The target is a segment of the PTS sugar transporter subunit IIBC from Schaalia: MEKEIAQALVDGLGGASNIAEIESCMVRIRVEVHNPLKVNDDALRVGPVIALVRVDEVIQIVAGEASEELAAHMLQLCKAQEENLSSVTAPRHAS

The starting binder is an antibody Fv: VH: EVQLVQSGAEVKKPGSSVKVSCKASGYSLNSYKFNWVRQAPGQGLEWMGEINRHYDVTFYAQKFQGRVTITADKSTSTAYMELSSLRSEDTAVYYCARTSDDRGLRRSIYYWGQGTTVTVSS VL: DIQMTQSPSSLSASVGDRVTITCRISENIYSYRAWYQQKPGKAPKLLIYAASKLADGVPSRFSGSGSGTDFTLTISSLQPEDFATYYCQHRGFFRYTFGQGTKLEIK

Here is the predicted structure of the unmutated complex.
């Protein structure tokens, strides 16, 4: 459940290659992206996400108590993508 | 004030391993990334890898993949870098370094340790 | 894949001179750009972040500019304490890369 939501958030942010930083603070996931034009707001409105705040390259996803666990899963997905530099394959956590 | 204090200089033989420690003080933030950067004598800076110690996730430079292990101990605020199968070209000063959590600085390496000299010679 | 070239590799200048150091990435990609100063026997010091923003405590004679494949560090009027080695840096897909450095020496 949380892993599926995390994948949807990564995709909605333009994919792992568009993500520069991920962290959580209290009830928010703070993401810095490389290209804000690749961010799909509608795709980010999933699961426990109740609000989005965007300023330039910074996307804050308000996901409440789920924020820390979702951020951890999102970062693991980014690491898995980095290790599969040549292809779009299932994230490593799926194996 | 954040400070990074590294372990002392080491002399190693080829084929062995070295593990350098970096203890952070002035610790007050929720998210911490430790970076390791080395500099061979007379040469430029070379990024080795980064650990996000909050999530225990690491990224390594491709050159060092398979030889470097970066870890952290949350209870002691200490990060470690271990480099195995040492060669003479691994002789360098090894820096630990951190990004700042301040606005706009999260992707910039800002705090630097004093450096640890590792000499690899037979 | 991504190649990063810093020029010049060394430069002689006098106090009061205007100096420009250039860094070029082989591909026009979005990346985070920074500049560092290093003096002998010391750890590097951040000067410029996010391509053009001045780090805390850095004198206003330092400036950064550029986008795309080229970005520069400019020192508008050299001071004695500015003679050092300068490194550009970019960060893309969770990796950092440093330029090879520019040694700035007294003429």
């Amino acid at each position: 459940m949380e892993k599926e939501i995390a994948q949807a958030l990564v995709d909605g942010l333009g994919g792992a290659s568009n993500i520069a930083e991920i962290e959580s603070c209290m009830v928010r996931i703070r993401v810095e992206v490389h290209n804000p034009l690749k961010v799909n707001d509608d795709a980010l409105r999933v699961g426990p996400v109740i609000a989005l705040v965007r300023v330039d390259e910074v996307i804050q996803i308000v996901a409440g108590e789920a924020s820390e666990e979702l951020a951890a899963h999102m970062l693991q997905l980014c690491k898995a993508q980095e290790e599969n530099l040549s292809s779009v394959t299932a994230p490593r956590h799926a194996s | 004030e954040v400070q990074l204090v590294q372990s002392g200089a080491e002399v190693k033989k080829p084929g062995s391993s070295v593990k350098v420690s970096c203890k952070a003080s002035g610790y007050s933030l929720n998210s911490y990334k430790f970076n390791w950067v080395r500099q061979a004598p007379g040469q430029g800076l070379e990024w080795m890898g980064e650990i996000n110690r909050h999530y225990d996730v690491t990224f390594y430079a491709q050159k060092f993949q398979g030889r470097v292990t970066i870890t952290a101990d949350k209870s002691t605020s200490t990060a470690y870098m271990e480099l195995s199968s040492l060669r003479s070209e691994d002789t360098a000063v090894y820096y630990c370094a951190r990004t700042s959590d301040d606005r706009g600085l999260r992707r910039s390496i800002y705090y630097w340790g004093q450096g640890t000299t590792v000499t690899v010679s037979s | 894949d991504i190649q990063m070239t810093q020029s010049p590799s060394s430069l002689s200048a006098s106090v009061g001179d205007r100096v420009t150091i250039t860094c070029r990435i082989s591909e026009n990609i979005y990346s985070y750009r920074a500049w560092y100063q290093q003096k002998p026997g010391k750890a590097p010091k951040l000067l410029i972040y996010a391509a053009s923003k001045l780090a805390d405590g850095v004198p206003s004679r330092f400036s950064g500019s550029g986008s795309g494949t080229d970005f520069t560090l400019t020192i508008s009027s050299l001071q004695p304490e500015d003679f050092a080695t300068y490194y550009c840096q970019h960060r893309g897909f969770f990796r950092y890369t440093f330029g090879q450095g520019t040694k700035l020496e007294i003429k």

H: and L: mark heavy- and light-chain residues, numbered sequentially along each chain rather than by an antibody convention; unprefixed residues, such as H34 and L75, belong to the target. The site pairs an acidic strand surface (E21, E23, E32), bordered by R30 and the H34 loop, with a helix running from E68 past L75 to E82. At the start, CDR-H2 lies along the helix, CDR-H3 faces the acidic surface, and CDR-L3 reaches between them.

All structures and outcomes here come from computational prediction, not from an assay. Each step is compared with the reference, the best design so far.

Step 1, H:N52I/L:R91P, leaves the ranking about level. In CDR-H2, isoleucine only grazes L75, against which asparagine packed. In CDR-L3, proline gives up arginine's salt bridge to E21 and hydrogen bond to the A20 backbone. These contacts seem dispensable, or are offset by new ones to K79 and P36.

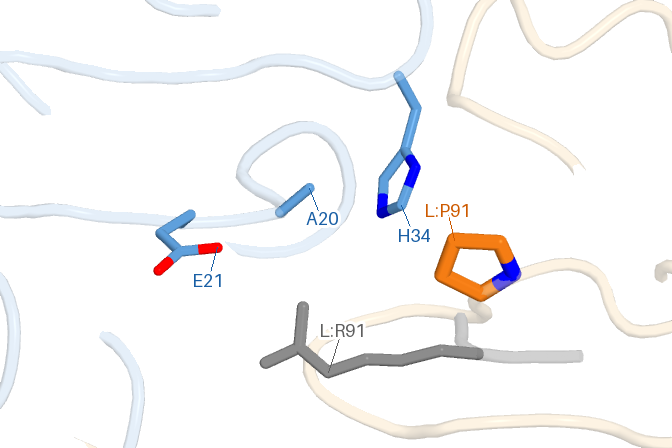
L:R91P beside A20, E21 and H34, with the old side chain gray, the new one orange and target residues blue. These views use one predicted model apiece and draw its polar contacts as dashes; the text goes by what most predictions agree on, which may be fewer bonds.

Step 2, H:R106H/L:F94Y, makes no appreciable predicted difference. Tyrosine keeps phenylalanine's packing on I19, A20, L75 and C78. Histidine in CDR-H3 loses the salt bridge to E23 but also removes a positive charge near R30, so attraction and repulsion may cancel.

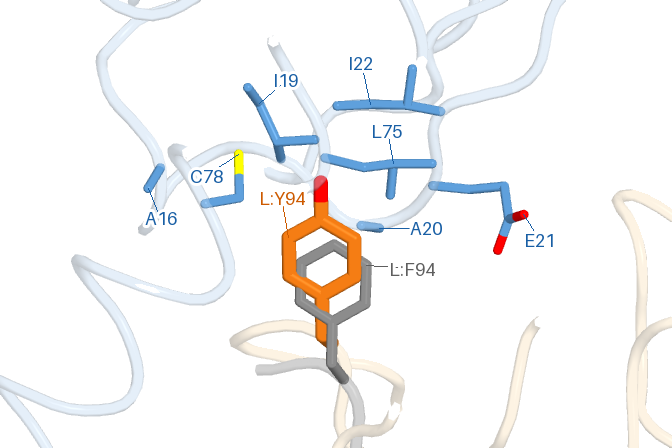
L:F94Y among I19, A20, L75 and C78.

Step 3, H:V57Q/H:R107H, ranks lower. H:V57 packed on L75, Q76 and K79, and H:R107 formed a salt bridge with E32. A more polar side chain on the helix and a mostly neutral one facing the acid could each hurt, but the variant's pose is too uncertain to tell.

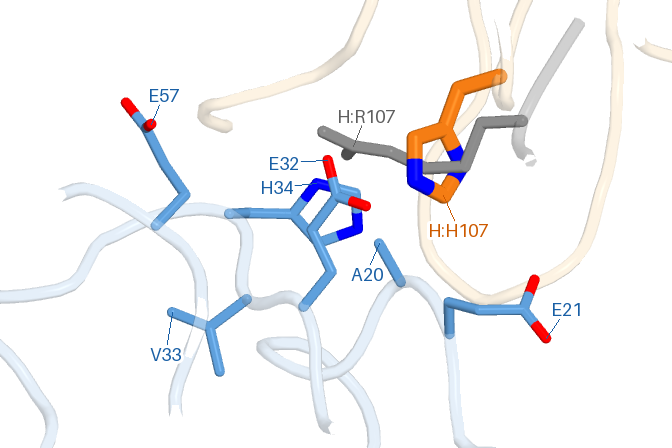
H:R107H near A20, E21 and E32.

Step 4, H:N52V/H:R107K, is predicted to be roughly neutral. Valine makes only light contact with L75. Lysine preserves the E32 salt bridge and packs on E21 instead of A20, suggesting that either positive side chain can serve here.

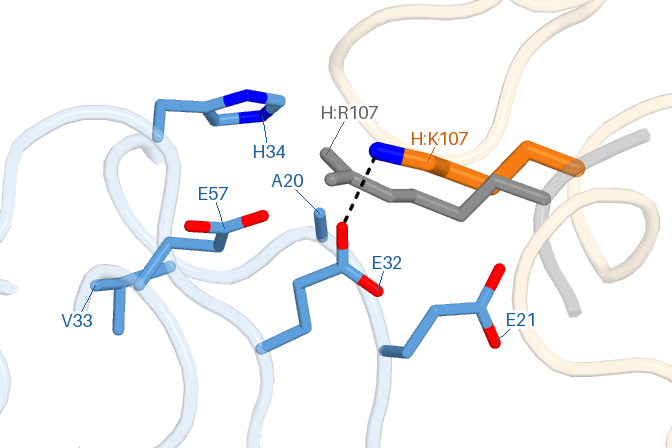
H:R107K near E21 and E32.

Step 5, H:S31D/L:G92Y, brings a large predicted gain and becomes the reference. Position H:31, in CDR-H1, has no stable target contact before or after. In CDR-L3, glycine hardly reached H34, whereas tyrosine packs against it. A ring against the histidine is the likelier explanation, though the aspartate may contribute indirectly.

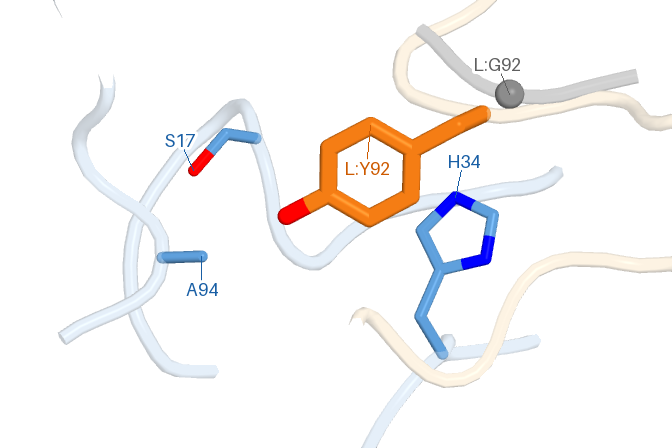
L:G92Y with S17, H34 and A94.

Step 6, L:S31Q/L:Y92G, is predicted to weaken binding. Restoring glycine removes the packing on H34, and neighboring L:F93 loses its backbone hydrogen bond to that residue. Glutamine in CDR-L1 also drops serine's faint H34 contact. The result supports a role for the tyrosine without isolating it.

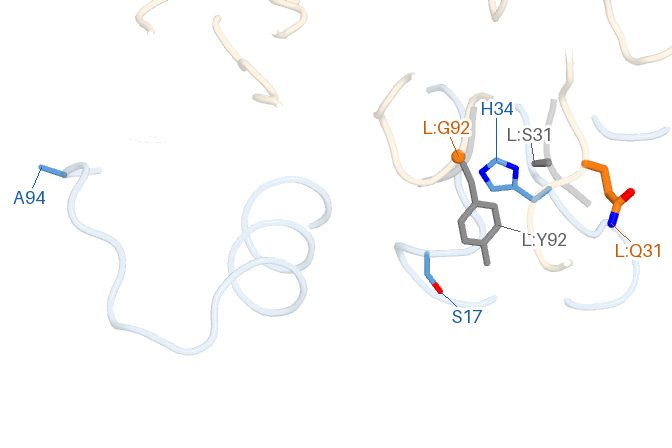
L:Y92G and L:S31Q with S17, H34 and A94.

Step 7, H:Y55N/H:F59D, ranks far lower. H:Y55 hydrogen-bonded to S24 and covered A71, A72 and L75, while H:F59 lay on L75, K79 and E82. No reliable pose emerges for the variant. Small polar side chains presumably cannot cover this helix face as rings do, and aspartate may repel E82.

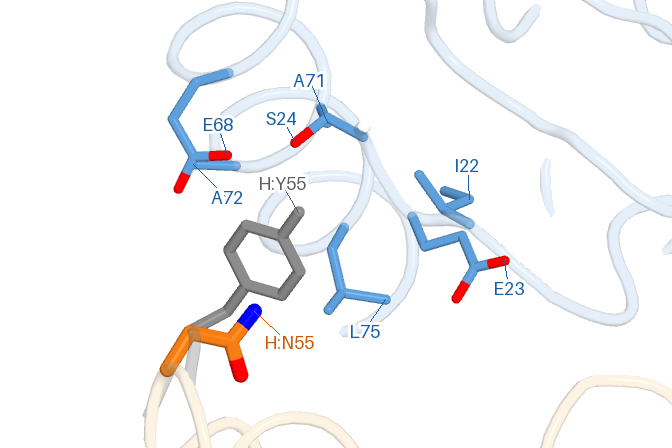
H:Y55N laid onto the earlier pose, near S24, A71, A72 and L75.

Step 8, L:E27G/L:Y92K, gives a large predicted loss. Glycine removes a salt bridge from CDR-L1 to the target's R92, and lysine makes no lasting contact where tyrosine packed on H34. The pose shifts, and L:F93 again loses its bond to H34. Either substitution could be responsible.

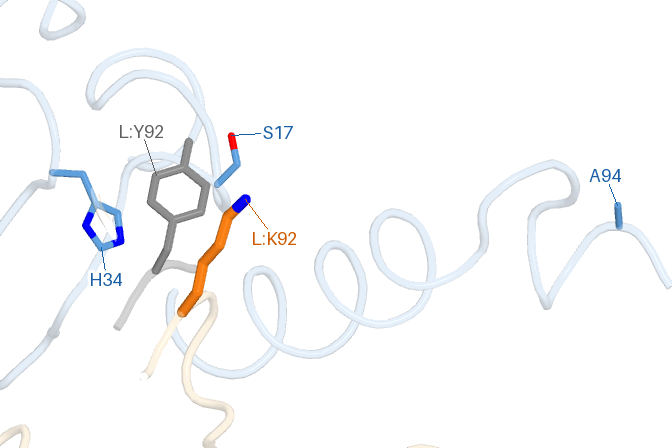
L:Y92K with S17, H34 and A94.

Step 9, L:Y30G/L:S31N, is predicted to improve binding and is carried into the new reference. Tyrosine's packing on H34 and N35 disappears, along with its backbone hydrogen bond, and asparagine has no stable contact. However, L:I29 now bonds to H34 through its backbone, L:Y32 packs on A20, and H:Y55 reaches E68. Removing bulk may let CDR-L1 settle more favorably.

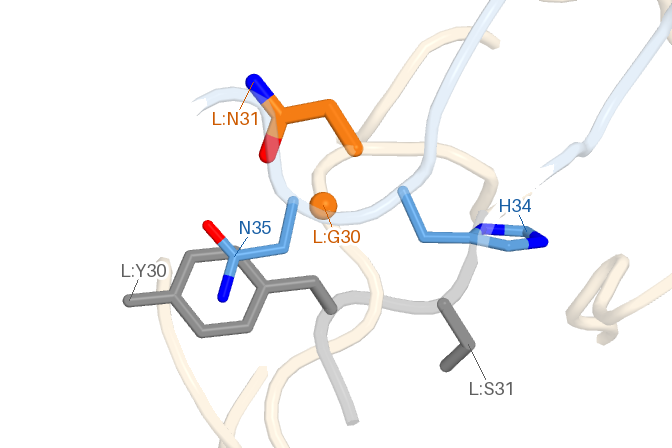
L:Y30G and L:S31N beside H34 and N35.

For step 10, H:K33R/L:F94Y, the predicted effect is negative. Arginine in CDR-H1 retains the E21 salt bridge. Tyrosine hydrogen-bonds to the A16 and I19 backbones but keeps only C78 from phenylalanine's packing, which had spanned I19 to I22 and L75. Polar bonds may be a poor trade for that fit. Since L:F94Y was tolerated in step 2, the changed surroundings or the arginine probably matter too.

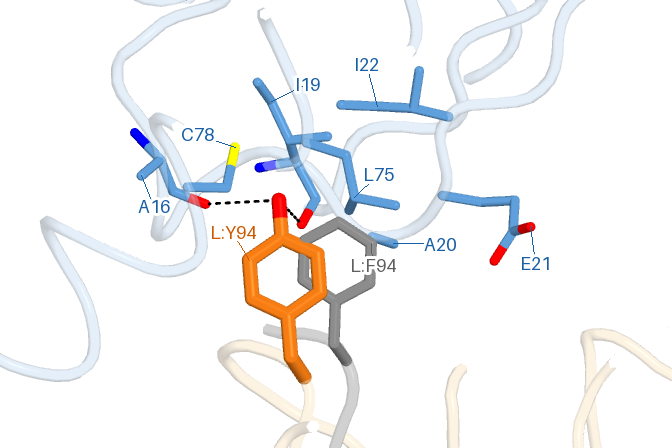
L:F94Y near A16, I19, I22, L75 and C78.

Step 11, H:R106L/L:G30S, ranks about the same. By now H:R106 only brushes E32, so leucine has little to lose. Serine packs on H34 and hydrogen-bonds to it while L:I29 loses its own bond there, apparently an even exchange.

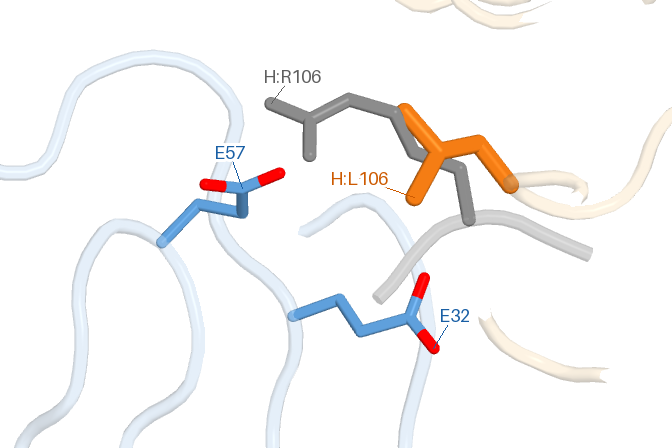
H:R106L with E32 and E57.

Step 12, H:S108N/L:Y96R, ranks higher and becomes the reference. Neither position, in CDR-H3 and CDR-L3 respectively, holds a stable target contact before or after. New hydrogen bonds appear in the heavy framework: the H:Y60 backbone to E82, H:Q62 to S87, and H:Q65 to E83. The effect is presumably indirect, and the contacts do not reveal its cause.

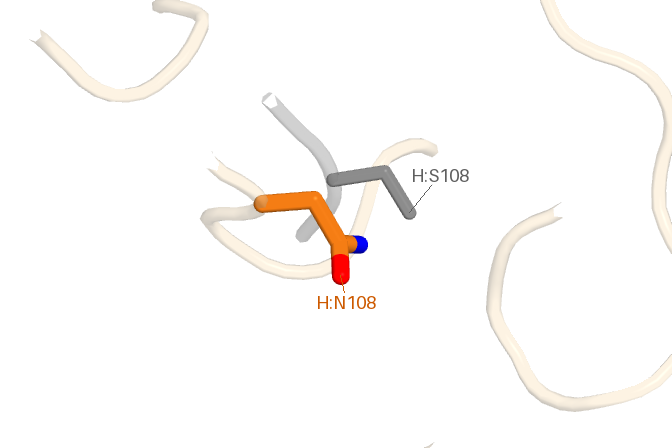
H:S108N, with no target residue close enough to be drawn.

Step 13, H:Y55F/L:F94W, is predicted to impair binding sharply. Phenylalanine still covers the helix but lacks the hydroxyl that bonded to S24. Tryptophan loses the I22 contact and the backbone hydrogen bond with A20, perhaps because it is too large to seat as well. The pose shifts, and the framework bonds to S87 and E83 go.

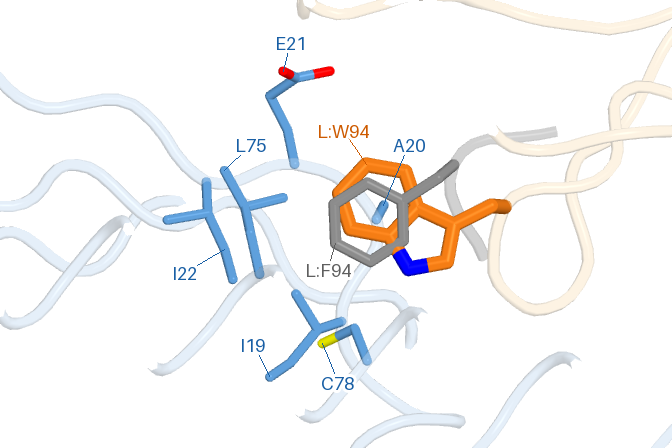
L:F94W among I19, A20, I22, L75 and C78.

Step 14, H:K33D/L:N31L, produces a large predicted loss. Aspartate abolishes the E21 salt bridge and brings negative charge toward an acidic strand. The pose moves, breaking the framework bonds gained in step 12. Position L:31 has no stable contact either way, making charge reversal the likelier cause.

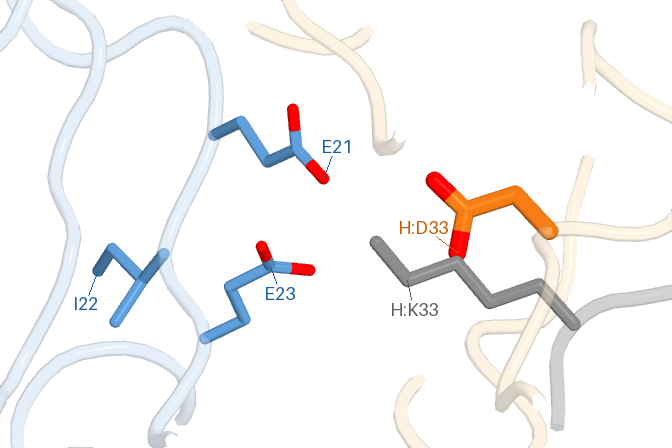
H:K33D beside E21, I22 and E23.

With step 15, H:R103D/L:N31D, the ranking hardly moves. H:R103 paired with E23 but sat near R30; aspartate pairs with R30 instead, and H:K33 picks up E23. L:D31 only skims E57. This charge reversal is probably tolerated because an opposite charge lies within reach.

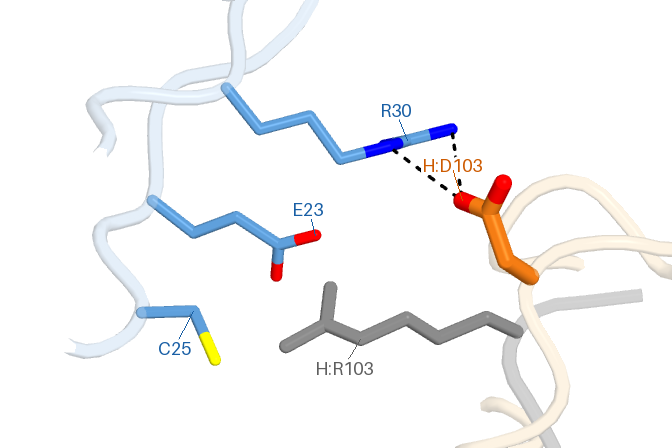
H:R103D with E23, C25 and R30.

Step 16, H:T58W/L:F94I, ranks much lower. Tryptophan in CDR-H2 keeps the backbone hydrogen bond to K79 and adds packing there, although nearby framework bonds to E82 and E83 vanish. Isoleucine just grazes I19 and A20, no longer reaching L75 or C78. Hydrophobicity alone seems insufficient without the ring's reach, though tryptophan may share the blame.

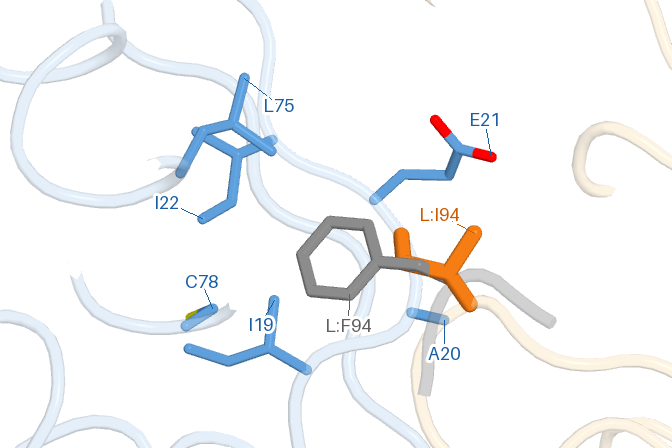
L:F94I near I19, A20, L75 and C78.

Step 17, L:I29T/L:Y92R, is a predicted loss. The backbone hydrogen bond from L:29 to H34 disappears. Arginine still packs on H34 but misses V88, which tyrosine also contacted, suggesting that a long charged chain is an incomplete substitute for the ring.

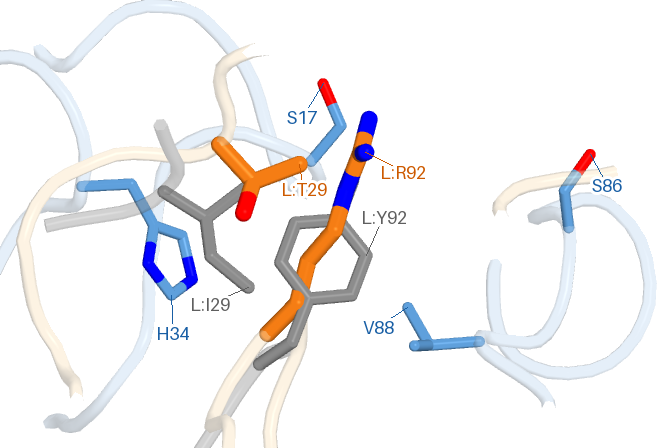
L:Y92R and L:I29T near H34 and V88.

Step 18, H:H54K/L:T97V, has no clear predicted effect. In CDR-H2, lysine exchanges histidine's hydrogen bond to E68 for one to S24. In CDR-L3, valine mimics threonine's shape and keeps the packing on V88 and T89, but cannot bond to the V88 backbone. Neither original bond appears essential.

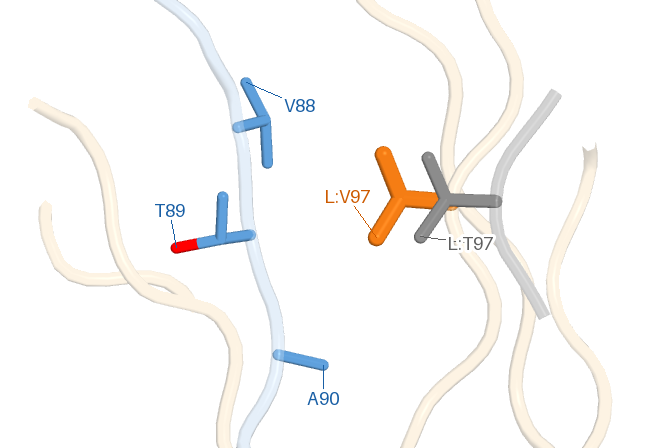
L:T97V with V88, T89 and A90.

The best design overall comes from step 12 and carries H:S31D/H:S108N/L:Y30G/L:S31N/L:G92Y/L:Y96R: VH: EVQLVQSGAEVKKPGSSVKVSCKASGYSLNDYKFNWVRQAPGQGLEWMGEINRHYDVTFYAQKFQGRVTITADKSTSTAYMELSSLRSEDTAVYYCARTSDDRGLRRNIYYWGQGTTVTVSS VL: DIQMTQSPSSLSASVGDRVTITCRISENIGNYRAWYQQKPGKAPKLLIYAASKLADGVPSRFSGSGSGTDFTLTISSLQPEDFATYYCQHRYFFRRTFGQGTKLEIK

It ranks far above the start, with a confidently predicted interface that extends along the target's C-terminal segment, where L:I2 and L:M4 form backbone hydrogen bonds with S87 and T89.

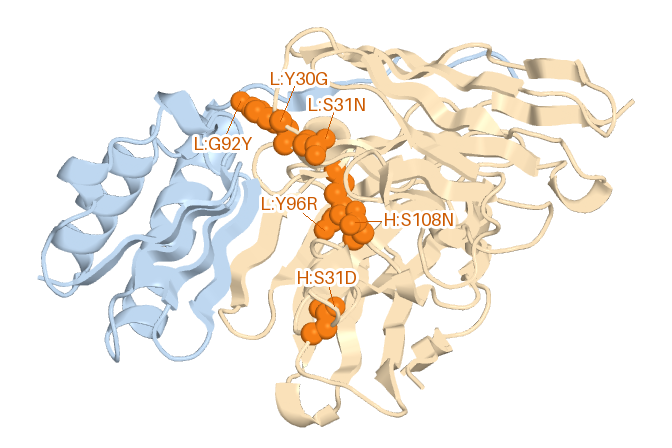
The final complex, with the target pale blue, the binder pale orange and side chains that differ from the start as orange spheres.

Because substitutions came in pairs, preferences at single positions remain inferences. The predictions favor an aromatic core: phenylalanine at L:94 between I19–I22 and L75/C78, tyrosine at L:92 against H34 and V88, tyrosine at H:55 joining S24 to the helix, and phenylalanine at H:59 beside K79 and E82. Around it, they favor lysine at H:33 for E21, a positive side chain at H:107 facing the acidic surface, and a small residue at L:30 that leaves room near H34. Positions H:52, H:54, H:103 and H:106 look more permissive.

The changes to avoid, according to these predictions, are small polar replacements for the CDR-H2 rings, a bulkier or non-aromatic residue at L:94, glycine or a positive side chain at L:92, and negative charge facing E21.